A nanobody against a bacterial reverse transcriptase-like protein

A proline, its side chain closed into a ring, sits in a loop beside the strands and helices that form this site. The target is a bacterial reverse transcriptase-like protein, possibly a single domain of it, and the binder is a nanobody of 113 residues. All structures and binding outcomes here come from prediction, and none has been measured.

Target sequence: MPRNFLLYADGGSRGNPGEAAFGAVISESGKLVAELSERIGVATNNVAEYSGLIAGLRAIHQLDPEAQVLARMDSKLIVEQMSGNWKIKNHMQIP

Starting nanobody: EVQLVESGGGVVQPGGSLRLSCVASRIISNLDYMAWYRQTPGNQRDWLATIDIDAPDAYADSVKGRFTVSRDNAKNTVYLQMNSLRPEDTALYYCRDLLGGYWGQGTLVTVSS

Predicted structure:
């Protein structure tokens, strides 16, 4: 059976562009699995926001490539189902 | 799988120049959000420069005016042109795909007499 994860992701910059960072929190059945955060240097809000989401999805993929993920990014709800063919960068190119 | 490969590092005298290359695998579909970092032993990686197509190229104060990022989409390659090199620029240099979070292996730059 595929594992089910909840991913909260966030990112931003101080100015646009400006000093940027992201964070992500991953849980499974109410239990914390991982926390991610990273400063990325100067970038736009767009890069920071999506970098957090993609970092979280990558971490989940390493745990279970067939995982089902409910992702929330700030006020947005994103439902994601991973497969063996899923490519992180393609999600950013299909807004 | 290896996503990014840096090259062009070497030994150079103070005041010299080097151009680093970062070749991206075809799984990295574009070079729109790329960055360069460097690391000295015992320290965290320091951000140096960013390509973000939604903004002008950005540089850390320590390298502004001396370093320039660029890209060649046809060759799937990002460059870091380093001029007026100083001994404190000695480090392992990394490129990064910001969206995918992929890092290269690093290429060593030594600035020494």
């Amino acid at each position: 059976m595929p594992r089910n994860f909840l991913l909260y992701a966030d990112g931003g910059s101080r100015g646009n562009p400006g000093e940027a960072a992201f964070g992500a929190v991953i849980s499974e059945s109410g239990k914390l699995v991982a926390e991610l955060s990273e400063r990325i240097g100067v970038a736009t809000n767009n890069v920071a926001e999506y970098s957090g989401l993609i970092a979280g999805l990558r971490a989940i993929h390493q745990l279970d490539p067939e995982a089902q993920v409910l992702a929330r990014m700030d006020s947005k709800l994103i439902v994601e189902q991973m497969s063996g063919n899923w490519k992180i960068k393609n999600h950013m190119q299909i807004p | 799988e290896v996503q990014l490969v840096e090259s062009g590092g070497g030994v150079v005298q103070p005041g010299g120049s080097l151009r680093l290359s970062c070749v991206a695998s075809r799984i990295i579909s574009n070079l729109d959000y790329m960055a360069w970092y460097r690391q000295t032993p015992g320290n965290q990686r320091d951000w140096l420069a960013t390509i973000d197509i939604d903004a002008p190229d950005a540089y850390a104060d320590s390298v502004k005016g001396r370093f320039t990022v660029s890209r060649d989409n046809a060759k799937n390659t990002v460059y870091l042109q380093m001029n007026s090199l100083r001994p404190e620029d000695t480090a392992l240099y990394y490129c990064r795909d910001l969206l995918g979070g992929y890092w290269g292996q690093g290429t060593l730059v030594t600035v020494s007499s």

Residues are numbered sequentially along each chain, not by an antibody scheme. At the start, the nanobody's framework and CDR2 lie against the target's Ile40 to Thr44, with CDR2 also reaching Pro17. CDR1 and CDR3 meet helical residues such as Val47 and Lys89. Each trial mutates the parent, meaning the best design so far, and is compared with it.

Problem 1. What happens on changing tyrosine 102 to glutamate in CDR3?

Solution. Predicted binding is about the same, so the parent stays. The tyrosine rests against the target's helical Arg58, and the glutamate forms a salt bridge with it instead. The binder's Leu99 also loses contact with the target's Met92. An attractive charge pair need not be a net gain, perhaps because both charges must give up some water.

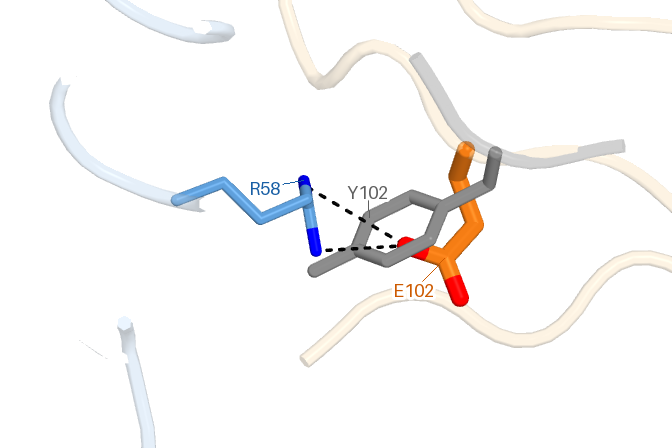
Tyrosine 102 to glutamate beside Arg58, with the old side chain gray, the new one orange and target residues blue. Only one of the repeated predictions is pictured each time, with dashes for its possible hydrogen bonds; a bond that most other predictions lack is treated as absent in the text.

Problem 2. How does the design respond to leucine 98 to valine, also in CDR3?

Solution. This variant is expected to be a weaker binder and is dropped. Leu98 touches the target's Val47, and its backbone hydrogen-bonds to Ser51. With valine, no reliable pose emerges. The shorter, branched side chain may fail to support this particular arrangement of the loop.

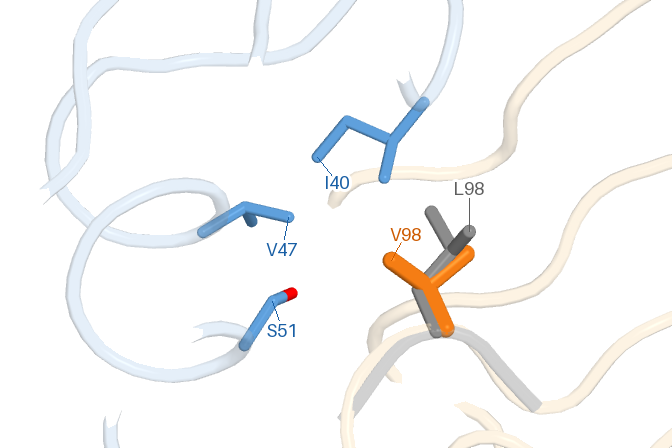
Leucine 98 to valine, with the target's Ile40, Val47 and Ser51.

Problem 3. What follows from aspartate 54 to asparagine in CDR2, together with aspartate 97 to tyrosine in CDR3?

Solution. The pair is predicted to impair binding and is not kept. Asp54 only grazes the target's Thr44 and Asn46, whereas Asp97 forms a salt bridge with Lys89. The variant cannot be placed with confidence. Losing that bridge is a plausible cause, but the two effects cannot be separated.

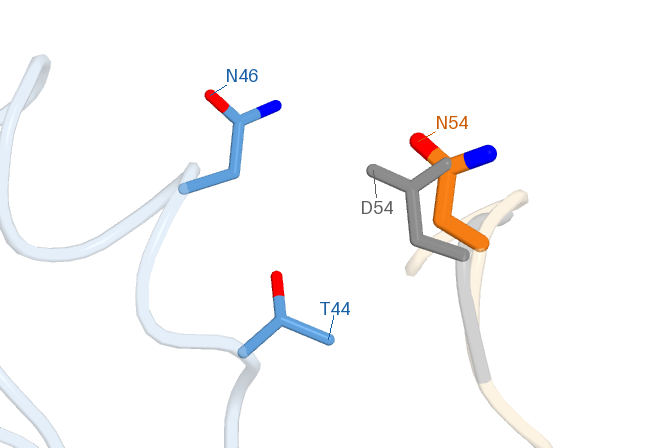
Aspartate 54 to asparagine, laid onto the parent's pose near the target's Thr44 and Asn46.

Problem 4. What about serine 29 to tyrosine in CDR1, with tyrosine 102 to valine?

Solution. A weaker binder is expected, and the parent stands. Ser29 brushes the target's Lys89 and Gln93, while Tyr102 leans on Arg58. The variant has no dependable pose, so it is unclear whether the added bulk, the lost ring or both are responsible.

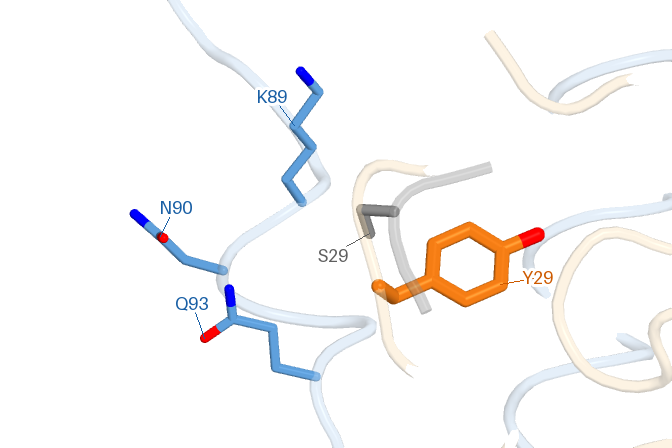
Serine 29 to tyrosine, with the target's Lys89, Asn90 and Gln93.

Problem 5. What is the effect of aspartate 52 to threonine in CDR2?

Solution. The mutation is predicted to impair binding and is discarded. Asp52 lies against the target's loop residue Thr44, hydrogen-bonding to both its backbone and its side chain. Threonine leaves the pose uncertain, possibly because its hydroxyl cannot reproduce the reach and geometry of a carboxylate.

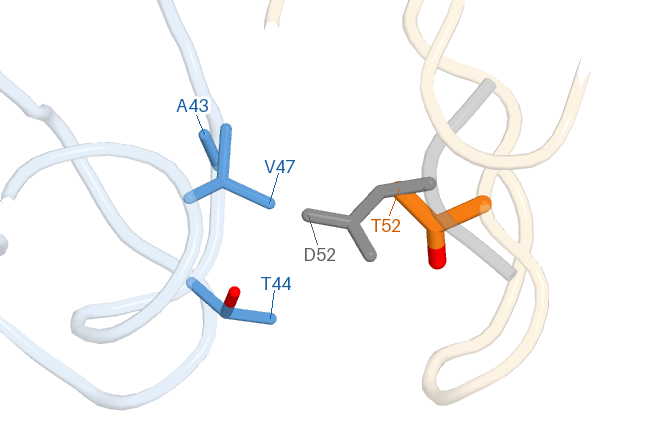
Aspartate 52 to threonine, with the target's Ala43, Thr44 and Val47.

Problem 6. How does glycine 100 to methionine in CDR3 fare?

Solution. It is expected to give a stronger binder and becomes the parent. Glycine offers only a backbone hydrogen bond to the target's Arg58, while methionine lays a flexible, nonpolar side chain against the helical Ile54 and Ile88. Next door, the binder's Leu99 gains contact with Tyr50 and Ile54, although Leu98 lets go of Val47 and Ser51. Better coverage of this hydrophobic surface probably outweighs those losses.

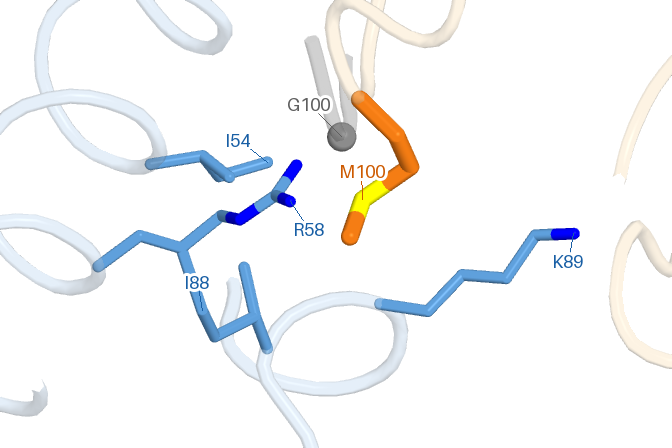
Glycine 100 to methionine, with the target's Ile54, Arg58, Ile88 and Lys89.

Problem 7. What comes of tyrosine 33 to histidine in CDR1?

Solution. Histidine is predicted to improve binding and is carried forward. Both rings sit against the target's Val47. Elsewhere, the binder's Thr50 stops packing against Val42 and Asp52 loses its hydrogen bonds to Thr44, so those bonds appear dispensable in this setting. The smaller ring may fit more easily, but the contacts do not explain the gain.

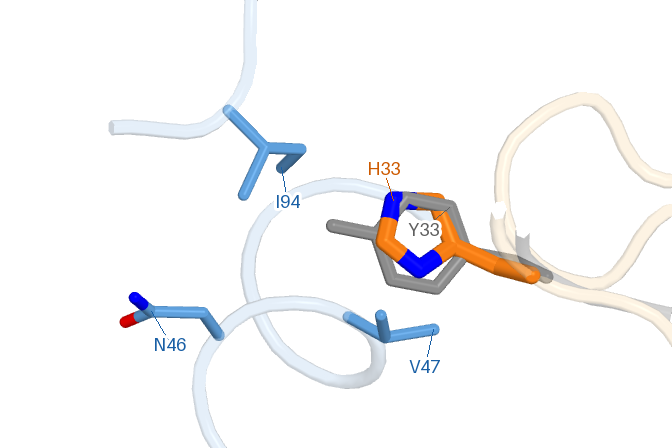
Tyrosine 33 to histidine, with the target's Asn46, Val47 and Ile94.

Problem 8. With His33 in place, what does methionine 100 to glycine do?

Solution. The reversal is predicted to impair binding, so methionine stays. Either residue makes the backbone hydrogen bond to the target's Arg58, but glycine cannot cover Ile54 and Ile88. The binder's Leu98 recovers its contacts with Val47 and Ser51, apparently without making up the difference. This supports the view that the methionine side chain itself is valuable.

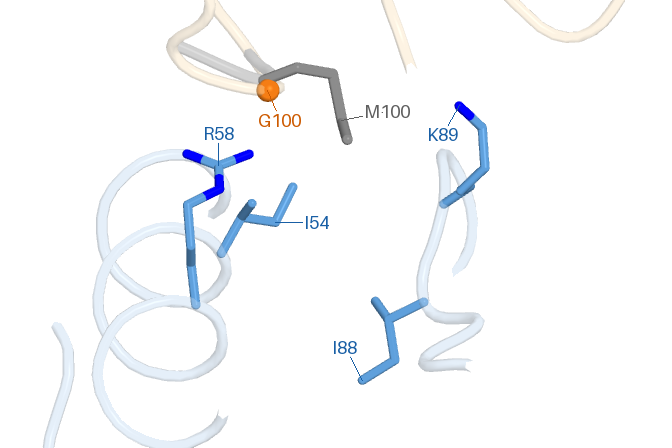
Methionine 100 to glycine, with the target's Ile54, Arg58, Ile88 and Lys89.

Problem 9. What results from arginine 96 to glutamine in CDR3?

Solution. The variant is expected to be a weaker binder and is set aside. Arg96 forms a salt bridge with Glu38 on a target strand, whereas the shorter, neutral glutamine finds no lasting partner. The pose shifts: the binder's Tyr37 moves its hydrogen bond from the backbone of Ile40 to that of Val42, Thr50 loses its bond to Val42, and Trp47 leaves Gly41. Asp52 regains a hold on Thr44. The salt bridge seems to keep the nanobody aligned along the strand.

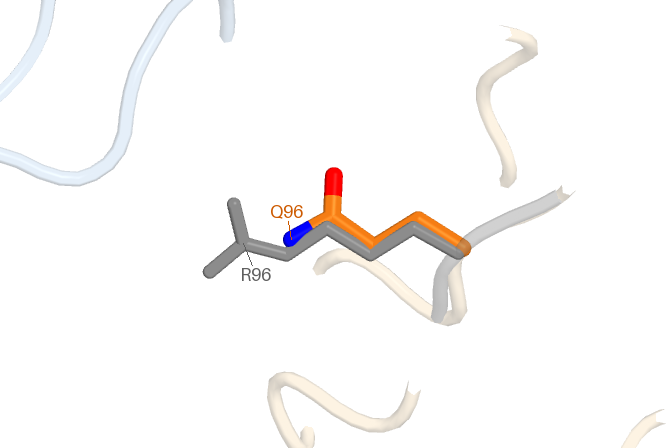
Arginine 96 to glutamine, with the parent laid onto the new pose and no target residue close enough to draw.

Problem 10. What if CDR3 takes both leucine 99 to tyrosine and methionine 100 to tryptophan?

Solution. Together they are predicted to impair binding, and neither is kept. Tyr99 retains the leucine's contacts with the target's Tyr50 and Ile54 but loses Ile94. Trp100 keeps the methionine's contacts and adds Lys89, while the binder's Leu98 returns to Val47. Rigid rings may fit this surface less well than aliphatic chains, though neither mutation can be blamed individually.

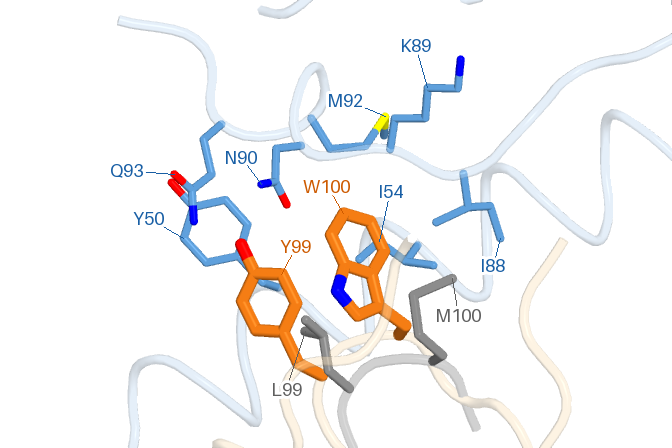
Leucine 99 to tyrosine and methionine 100 to tryptophan, with target residues including Tyr50, Ile54, Ile88 and Lys89.

Problem 11. How does alanine 55 to isoleucine in CDR2 turn out?

Solution. A stronger binder is expected, and this variant takes over as parent. Both side chains meet the target's Pro17. The partner is unchanged, but isoleucine probably covers more of the nonpolar proline ring than alanine's methyl group can.

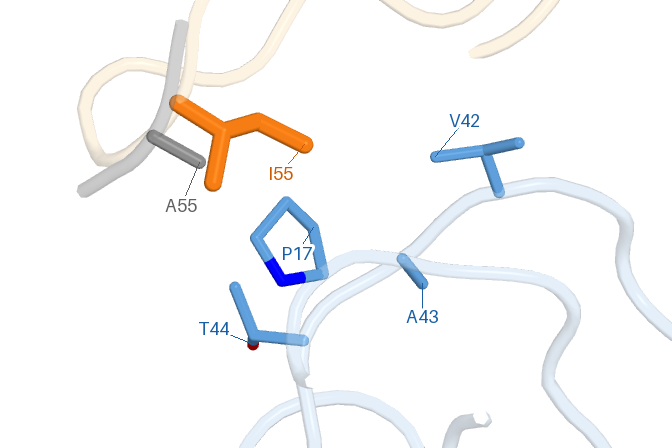
Alanine 55 to isoleucine, with the target's Pro17, Val42, Ala43 and Thr44.

Problem 12. What does leucine 98 to valine do in the present parent?

Solution. Predicted binding is essentially unchanged, and the mutation is not adopted. Leu98 now only skims the target's Ile40, Val42, Ala43, Val47 and Ser51, while valine settles against Ala43 and Val47. The mutation that was harmful in trial 2 may be tolerated because the loop now relies more on Leu99 and Met100.

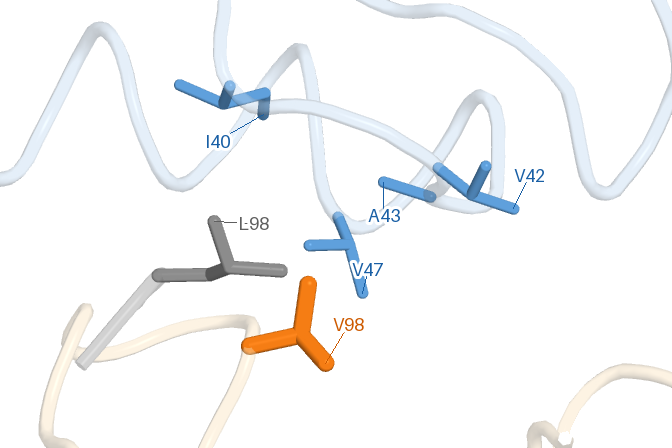
Leucine 98 to valine, with the target's Ile40, Val42, Ala43 and Val47.

Problem 13. What is the consequence of isoleucine 28 to lysine in CDR1?

Solution. The variant is expected to bind about as well as the parent, which is retained. Ile28 touches the target's Lys89 in the starting design, but by now neither it nor the lysine has a steady partner. That probably explains why so large a chemical change matters so little.

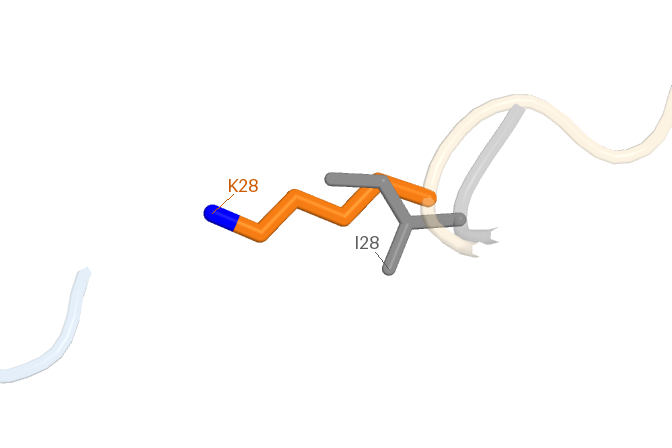
Isoleucine 28 to lysine, with no target residue close enough to draw.

Problem 14. How does tyrosine 102 to isoleucine compare?

Solution. No real change in binding is predicted, so the parent remains. Isoleucine makes only glancing contact with the target's Arg58, where tyrosine lies against it, and the binder's Leu98 picks up Val47. As in trial 1, the aromatic ring looks replaceable.

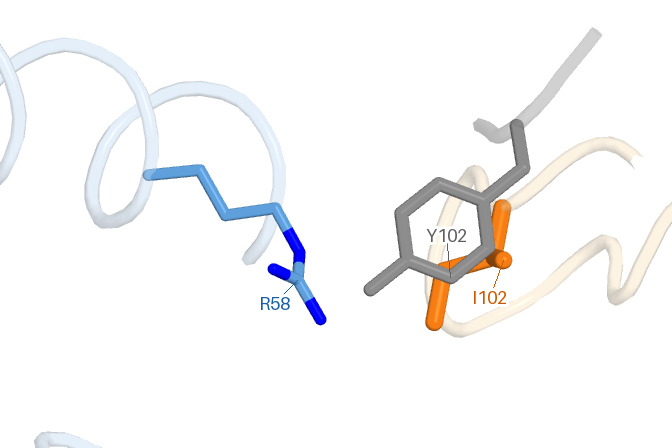
Tyrosine 102 to isoleucine, beside the target's Arg58.

Problem 15. What happens with histidine 33 to phenylalanine and leucine 98 to arginine?

Solution. This variant is expected to be a much weaker binder and is rejected. In the parent, His33 rests on the target's Val47, and Leu98 lies loosely over a mostly nonpolar patch around it. No trustworthy pose is found after the change. Forcing a long, charged arginine into that patch could be costly, but phenylalanine may contribute too.

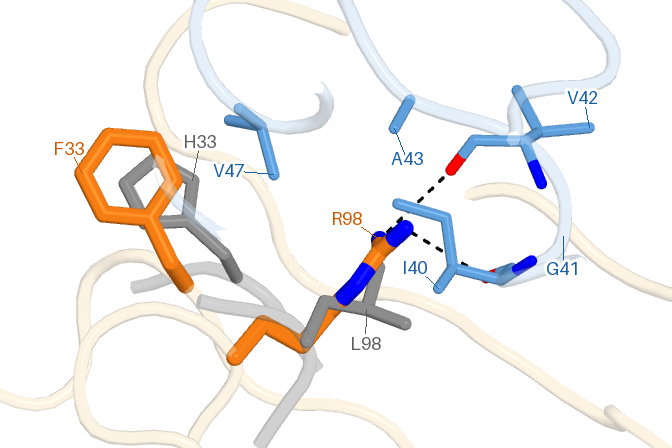
Leucine 98 to arginine and histidine 33 to phenylalanine, with the target's Ile40 to Ala43 and Val47.

Problem 16. What comes of combining leucine 98 to valine with tyrosine 102 to isoleucine?

Solution. The combination is predicted to improve binding, and both mutations are kept. Val98 fits against the target's Ile40 and Val47, which leucine only brushes, while Ile102 gives up most of the tyrosine's contact with Arg58. Neither mutation helps this parent alone, so the gain belongs to the pair. Perhaps the change at 102 lets CDR3 seat the valine better.

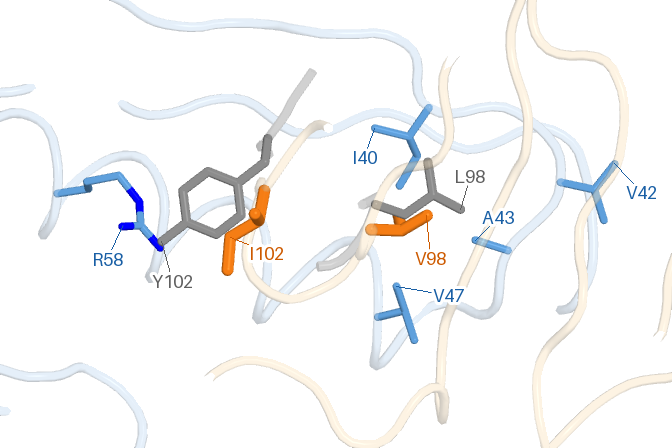
Leucine 98 to valine and tyrosine 102 to isoleucine, with the target's Ile40, Val42, Ala43, Val47 and Arg58.

That last variant is the best overall. It differs from the start by His33, Ile55, Val98, Met100 and Ile102, has a confidently modelled interface, and is expected to be a far stronger binder.

Final nanobody: EVQLVESGGGVVQPGGSLRLSCVASRIISNLDHMAWYRQTPGNQRDWLATIDIDIPDAYADSVKGRFTVSRDNAKNTVYLQMNSLRPEDTALYYCRDVLMGIWGQGTLVTVSS

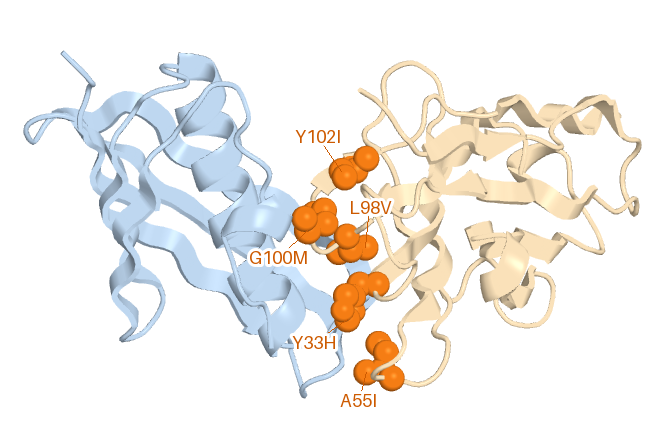
The final complex, with the target pale blue, the binder pale orange and side chains that differ from the start as orange spheres.

Against this target, the predictions favor a binder that holds its alignment along the strands and covers the neighboring nonpolar surfaces. The binder's Arg96 pairs with the target's Glu38. In the framework and CDR2, Tyr37 and Thr50 hydrogen-bond to the backbones of Ile40 and Val42, with Trp47 and Ala58 packed alongside. The final model also pairs the binder's Glu1 with the target's Lys87, though no trial tests this.

The favored nonpolar side chains are aliphatic: Ile55 on the target's Pro17, Leu99 on Tyr50, Ile54 and Ile94, and Met100 on Ile88, with its backbone bonded to Arg58. Histidine is preferred to tyrosine at 33, over Val47, and valine helps at 98 when accompanied by Ile102. Position 28 and, in single mutations, position 102 appear tolerant. The predictions argue against glutamine at 96, glycine at 100 and, at least in the starting design, threonine at 52. They also disfavor the aromatic pair at 99 and 100 and, most strongly, arginine at 98 combined with phenylalanine at 33.